Client: The target is a minor capsid protein from bacteria, possibly just one domain of it: MKTRKIKLRSIVKSHLPNKKWDAKFVYPNGNEKVVPFGARKNVNGKWVDMSDFTKHKNVTRKQRYLNRHSGMGEHWNKPDTPGALSKWILWNKPTLKASIADFKKRFNL

The starting nanobody is: QVQLVESGGGLVQAGGSLRLSCAASGSIFSTYLNGWYRQAPGKQRELVAAILSDGRTGYADSVKGRFTLSRDNAKNTVYLQMNSLKPEDTAVYYCNVIMDRIYWGQGTQVTVSS

Backbone model:
């Protein structure tokens, strides 16, 4: 009997100018998937990161963000989706490092 | 399923105090984000206060210095101490917990008379 287990290989700066991070996943069949997440926006020709909880650490902004996004069809229980990555990595713990560690443990990655 | 039950609401005169409680099934608050919201008639539900699993709190500007959140993990309960109440604080108060989805309580009415 074989269990299916997705592995998180890395989180690195995104290949897309409008995204902060690329999460790289490896599936049991050896296939790979890159999931860009975390918004950046163009201000006067310059790409800048939009804020998140790991930057502002503001508890009420976190609550408002998560409340708003809970109704937008995001699947917070599917770790290889942009919404789940944003929720658990950018809007969970006050630092990126702590959030990534929690994310890997939570989803056994 | 997570169930949340608010209590402690009631009628109070302006300047008075109330303490709201939000009790949850299981030991949830030590793990997840808890928030208090309120909704006045004809208004949208608005965030009042929130507490993280590590105890950090945040408050809406309209209640800072008057409201205090605390958590009793042994009782799996979060408290909202509301002091110096104003008529504009009149609303139904709801607690929530954010997990894989958001869970809400039934609400408790707070009425502040002038």
């Amino acid at each position: 009997m074989k269990t299916r287990k997705i592995k998180l290989r890395s989180i690195v700066k995104s290949h897309l100018p409008n995204k902060k991070w690329d999460a790289k996943f490896v599936y049991p069949n050896g296939n790979e998937k890159v999931v860009p997440f975390g918004a950046r926006k163009n201000v006067n020709g310059k790409w800048v990161d939009m804020s998140d909880f790991t930057k502002h650490k503001n508890v009420t902004r976190k609550q408002r963000y998560l409340n708003r996004h809970s109704g937008m069809g995001e699947h917070w229980n599917k770790p290889d989706t942009p919404g789940a990555l944003s929720k658990w990595i950018l809007w969970n713990k006050p630092t990126l490092k702590a959030s990534i560690a929690d994310f890997k443990k939570r989803f056994n990655l | 399923q997570v169930q949340l039950v608010e209590s402690g609401g009631g009628l109070v005169q302006a300047g008075g105090s109330l303490r709201l409680s939000c009790a949850a099934s299981g030991s949830i608050f030590s793990t997840y984000l808890n928030g208090w919201y309120r909704q006045a008639p004809g208004k949208q539900r608005e965030l009042v206060a929130a507490i993280l699993s590590d105890g950090r709190t945040g408050y809406a500007d309209s209640v800072k210095g008057r409201f205090t959140l605390s958590r009793d993990n042994a009782k799996n309960t979060v408290y909202l101490q509301m002091n110096s109440l104003k008529p504009e604080d009149t609303a139904v108060y709801y607690c929530n917990v954010i997990m894989d989805r958001i869970y809400w309580g039934q609400g408790t009415q707070v009425t502040v008379s002038s």

Consultant: Every structure here is computed, and every shift in binding reflects how a prediction model rates the variant's interface, with nothing measured.

Client: The first trial is G35H in the binder's CDR1, numbering straight along the chain. What happens?

Consultant: Predicted affinity is far lower. G35 only grazes the target's Q63, and with histidine the binder has no reliable placement. There may be little room for a side chain here.

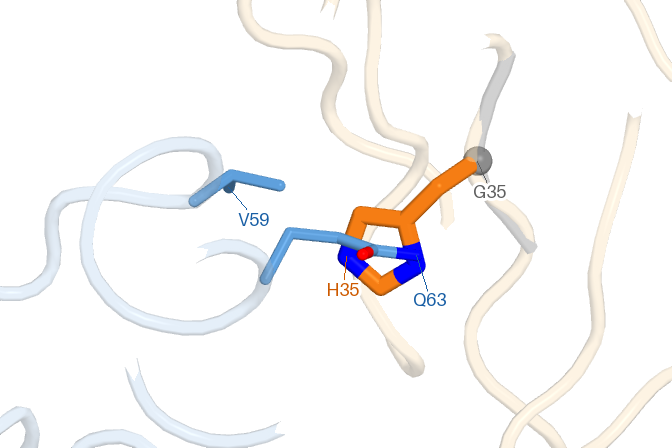
G35H laid onto the earlier pose near V59 and Q63, with the old side chain gray, the new one orange and target residues blue. Dashes in these pictures mark polar contacts in a single prediction; the text counts only contacts that most of the models share.

Client: What about D100S, in CDR3?

Consultant: It is predicted to diminish binding. D100 brushes the target's W76, but the serine variant's pose is too uncertain for contacts to explain the loss.

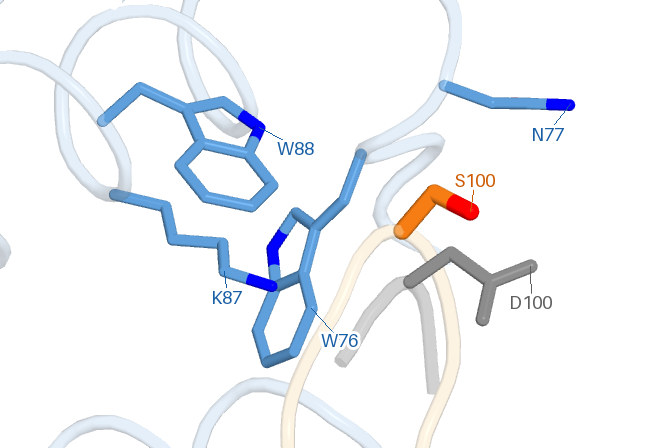
D100S with target residues W76, N77, K87 and W88.

Client: And D100E, which keeps the charge?

Consultant: Predicted affinity is lower. The longer glutamate reaches the target's N77, whereas aspartate just skims W76. Extra reach alone is apparently not enough.

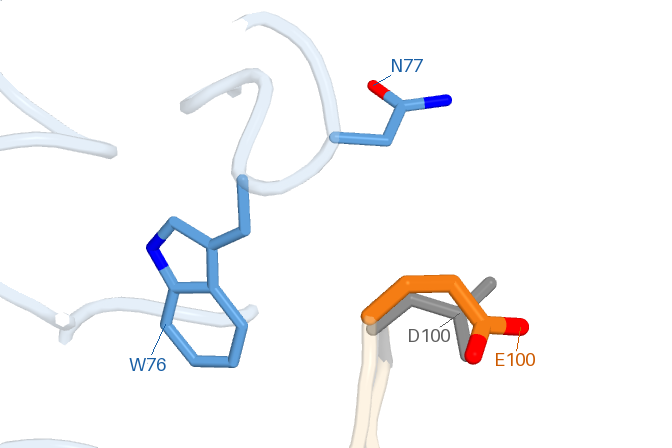
D100E with the target's W76 and N77.

Client: The next trial pairs D100Y with I102V, both in CDR3.

Consultant: Together they are predicted to boost binding, and both enter the working design. Y100 lies against the target's N77, W88, R106 and F107, a partly aromatic patch that plausibly suits a ring. V102 keeps isoleucine's contact with the target's S70 and trades N67 for W76. Neither change can be credited alone.

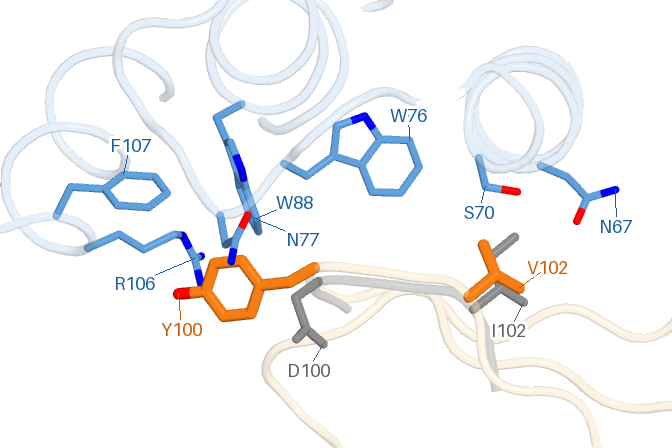
D100Y and I102V with target residues N67, S70, W76, N77, W88, R106 and F107.

Client: How does L33P in CDR1 fare?

Consultant: Predicted affinity is higher, so it is carried forward. Leucine rests against the target's K62 and Q63, while proline only grazes Q63. However, the binder's Y100 gains a hydrogen bond to the target's R106. Proline restricts the backbone, which may help position the loops.

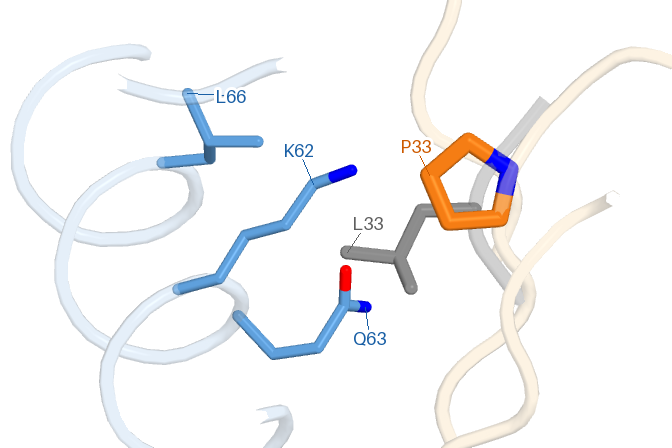
L33P with the target's K62, Q63 and L66.

Client: Next door, what does Y32D do?

Consultant: It is predicted to diminish binding. Tyrosine lightly touches the target's W88 and R106. Aspartate forms a salt bridge with R106, but the binder's Y100 loses its hydrogen bond to that arginine, so the charge pair may come at the expense of a better arrangement.

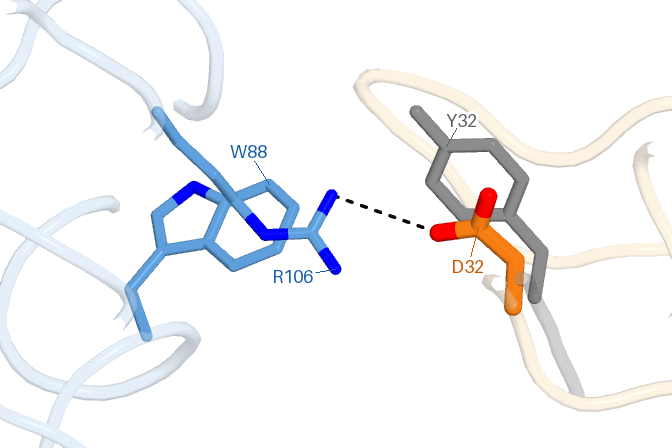
Y32D with the target's W88 and R106.

Client: Suppose G35V in CDR1 comes with R56K in CDR2.

Consultant: Predicted affinity is much lower. In the working design, G35 sits by the target's Q63 and R56 leans on its P94; the variant cannot be placed with confidence. Crowding at position 35 would fit the histidine result, though the lysine may contribute.

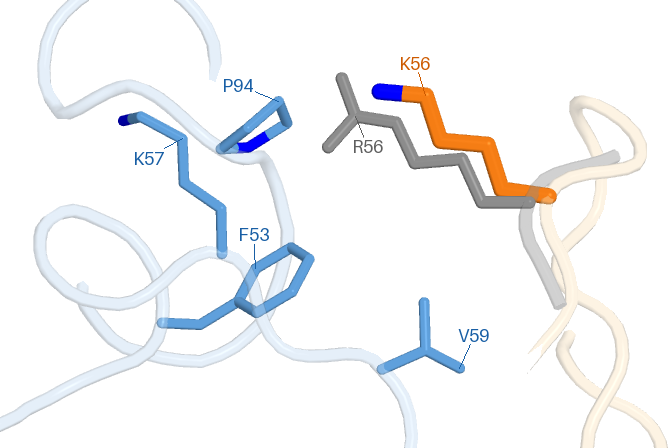
R56K with target residues F53, K57, V59 and P94.

Client: What about Y32L, back in CDR1?

Consultant: That lowers predicted affinity. Tyrosine's light contacts with the target's W88 and R106 vanish, leucine finds no lasting partner, and the binder's Y100 loses its bond to R106. Y32 may help support that neighboring interaction.

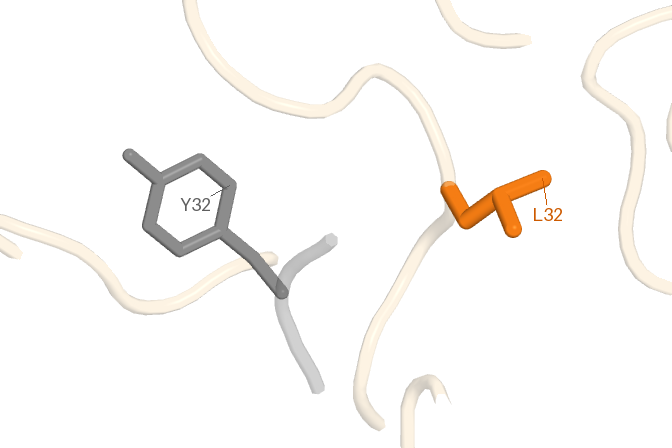
Y32L, with the old binder laid onto the new pose and no target residue near enough to draw.

Client: And R56W by itself, in CDR2?

Consultant: This change is predicted to diminish binding. Tryptophan keeps arginine's contact with the target's P94 and adds F53, K57 and V59, yet the bond from binder Y100 to target R106 disappears. Accommodating the bulky ring may shift the binder.

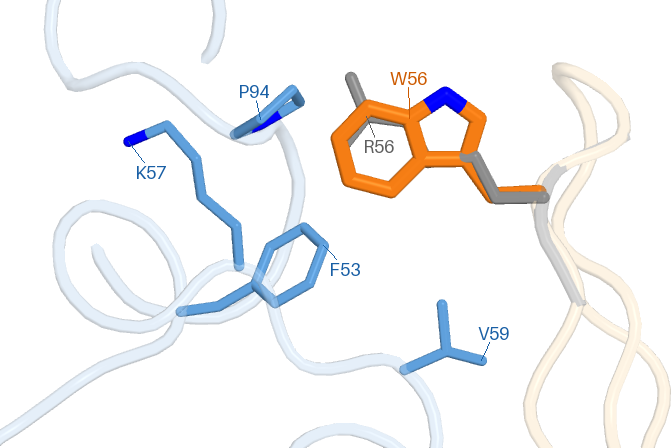
R56W with the target's F53, K57, V59 and P94.

Client: How does the smaller ring of R56Y do?

Consultant: Predicted affinity is lower than the working design's. Tyrosine gives up the target's P94 and merely brushes V59, and the binder's Y100 again loses its hydrogen bond. Flexible arginine seems to fit here better than either ring.

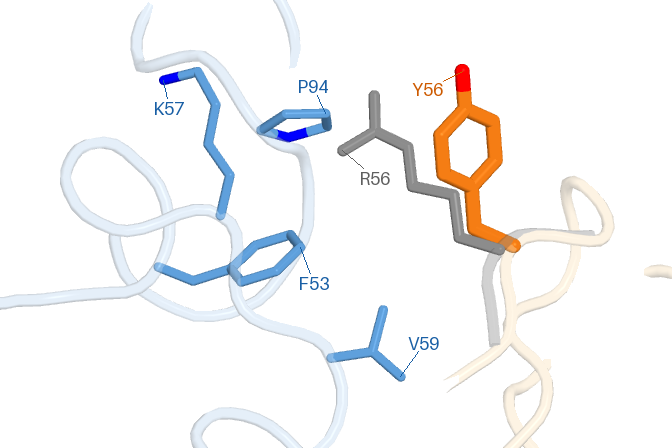
R56Y with the target's F53, K57, V59 and P94.

Client: Next come N34S in CDR1 and G58L in CDR2.

Consultant: The pair is predicted to diminish binding sharply. N34 originally skims the target's Q63, and G58 its V59 and T60. No dependable pose emerges afterward. Leucine might crowd that helix, but its effect cannot be separated from serine's.

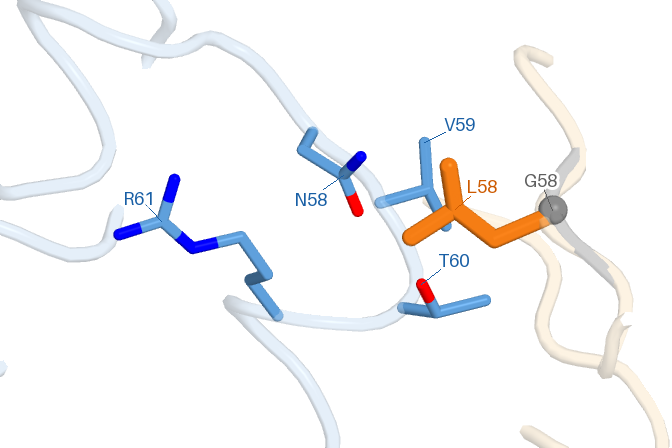
G58L laid onto the earlier pose, with target residues N58, V59, T60 and R61.

Client: What about P33T with G58H, in those same loops?

Consultant: Predicted affinity is far lower. P33 lies near the target's Q63 and G58 near V59 and T60, but where their replacements sit is uncertain. Bulk at binder position 58 is again a suspect, as is losing the proline.

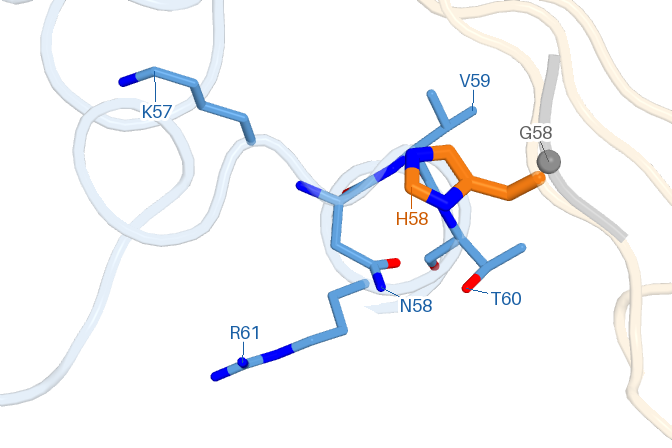
G58H laid onto the earlier pose, with target residues K57 through R61.

Client: Returning to CDR3, what does Y100V do?

Consultant: It is predicted to diminish binding greatly. Tyrosine's packing against the target's N77, W88, R106 and F107 goes, along with its hydrogen bond, and valine only grazes S70, E74 and W76. The binder's V102 also loses its packing, although N96 and I98 pick up the target's N67. This isolates tyrosine's importance: a short hydrophobic side chain apparently cannot span the patch.

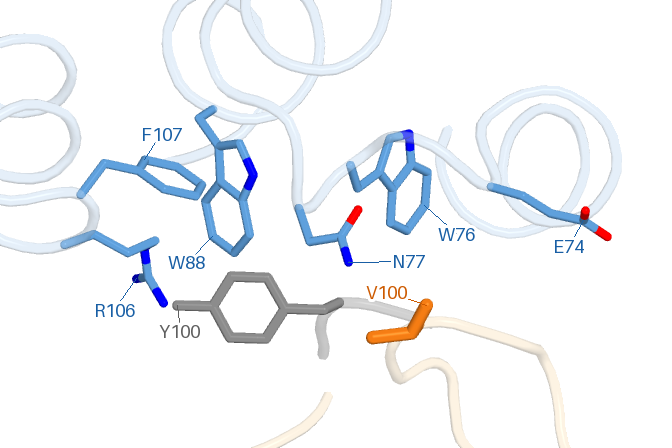
Y100V with target residues E74, W76, N77, W88, R106 and F107.

Client: And Y100L together with I98V?

Consultant: Predicted affinity is much lower. V98 keeps isoleucine's contacts with the target's L66 and W76, but L100 only brushes W76 and N77, leaving most of tyrosine's patch. The binder's V102 loses W76, while N96 gains a hydrogen bond to the target's N67. Losing tyrosine is the likelier cause, though I98V is untested alone.

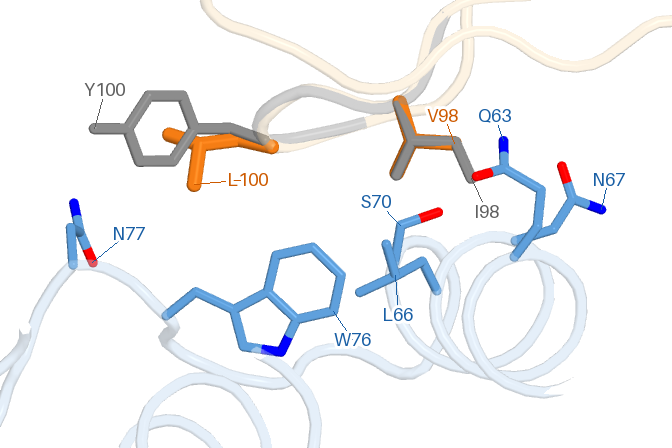
Y100L and I98V, with the old binder laid onto the new pose, near target residues including L66, W76 and N77.

Client: What happens with L52D in CDR2?

Consultant: It is predicted to boost binding and joins the working design. Leucine contacts the target's F53, V59 and K62. Aspartate lets go of F53, keeps the others and forms a salt bridge with K62, suggesting that a negative charge suits this spot. The binder's Y37 and N96 regain hydrogen bonds to the target's Q63, and A50 settles against V59.

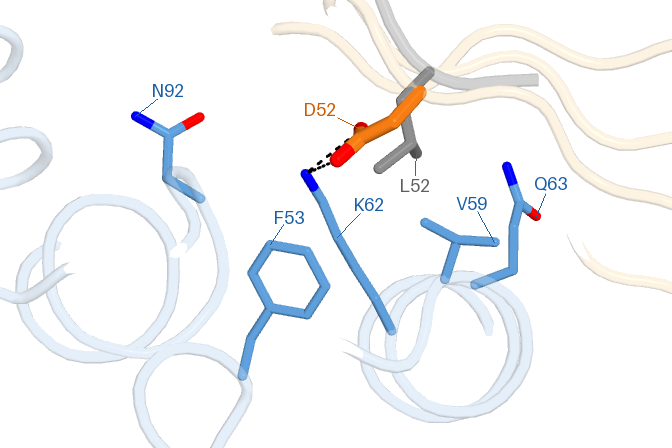
L52D with target residues F53, V59, K62, Q63 and N92.

Client: Staying in CDR2, how about D54V with Y59G?

Consultant: Predicted affinity is lower. Valine loses aspartate's faint contact with the target's P94, while glycine, like tyrosine, skims T60. The binder's D52 loses its packing and salt bridge with K62, and W104 comes off the target's N67. One or both original residues may help shape the loop.

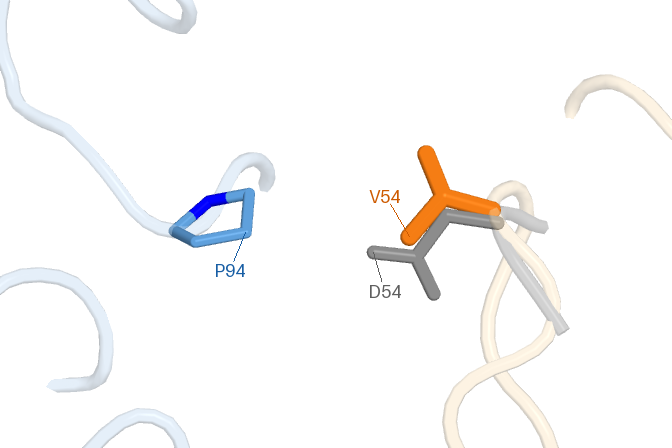
D54V with the target's P94.

Client: And N96F with Y100Q, in CDR3?

Consultant: They are predicted to diminish binding severely. They replace the side chains that hydrogen-bond to the target's Q63 and R106, respectively, and leave no trustworthy pose. Phenylalanine lacks asparagine's polar group and glutamine lacks tyrosine's ring, so either could be responsible.

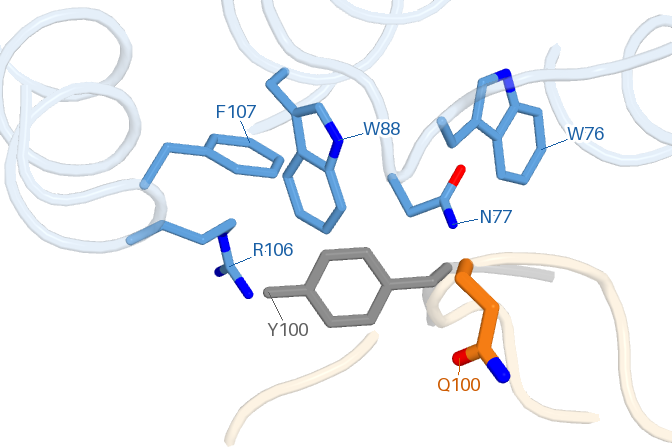
Y100Q laid onto the earlier pose, with target residues W76, N77, W88, R106 and F107.

Client: Which design is best overall?

Consultant: The one carrying L33P, L52D, D100Y and I102V. Its interface is confidently modelled, and its predicted affinity is far higher than the starting nanobody's: QVQLVESGGGLVQAGGSLRLSCAASGSIFSTYPNGWYRQAPGKQRELVAAIDSDGRTGYADSVKGRFTLSRDNAKNTVYLQMNSLKPEDTAVYYCNVIMYRVYWGQGTQVTVSS

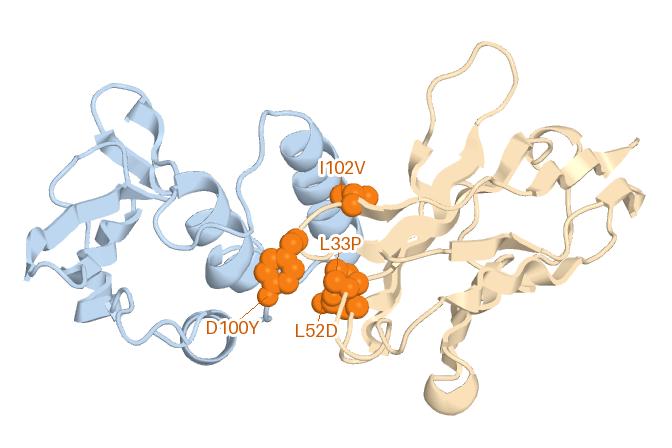
The final complex, with the target pale blue, the binder pale orange and side chains that differ from the start as orange spheres.

Client: So what does this target want from a binder?

Consultant: The predictions favor tyrosine at binder position 100, covering the target's N77, W88, R106 and F107 and hydrogen-bonding to R106, and aspartate at 52, pairing with K62. Along the target helix bearing K62, the binder's Y37 and N96 offer polar partners to Q63, while L47, A50, I98 and W104 supply nonpolar packing. The small, nonpolar V102 meets the target's S70 and W76, and M99 bonds through its backbone to K87. These supporting roles rest on modelled contacts, without isolated changes to test them.

Elsewhere in the binder, the predictions favor tyrosine at 32, proline at 33 and arginine over aromatic rings at 56. They favor keeping glycine at 35 and probably 58, though 58 changes only in pairs. They argue against replacing Y100 with an aliphatic side chain, and against new local contacts that cost its hydrogen bond to the target's R106.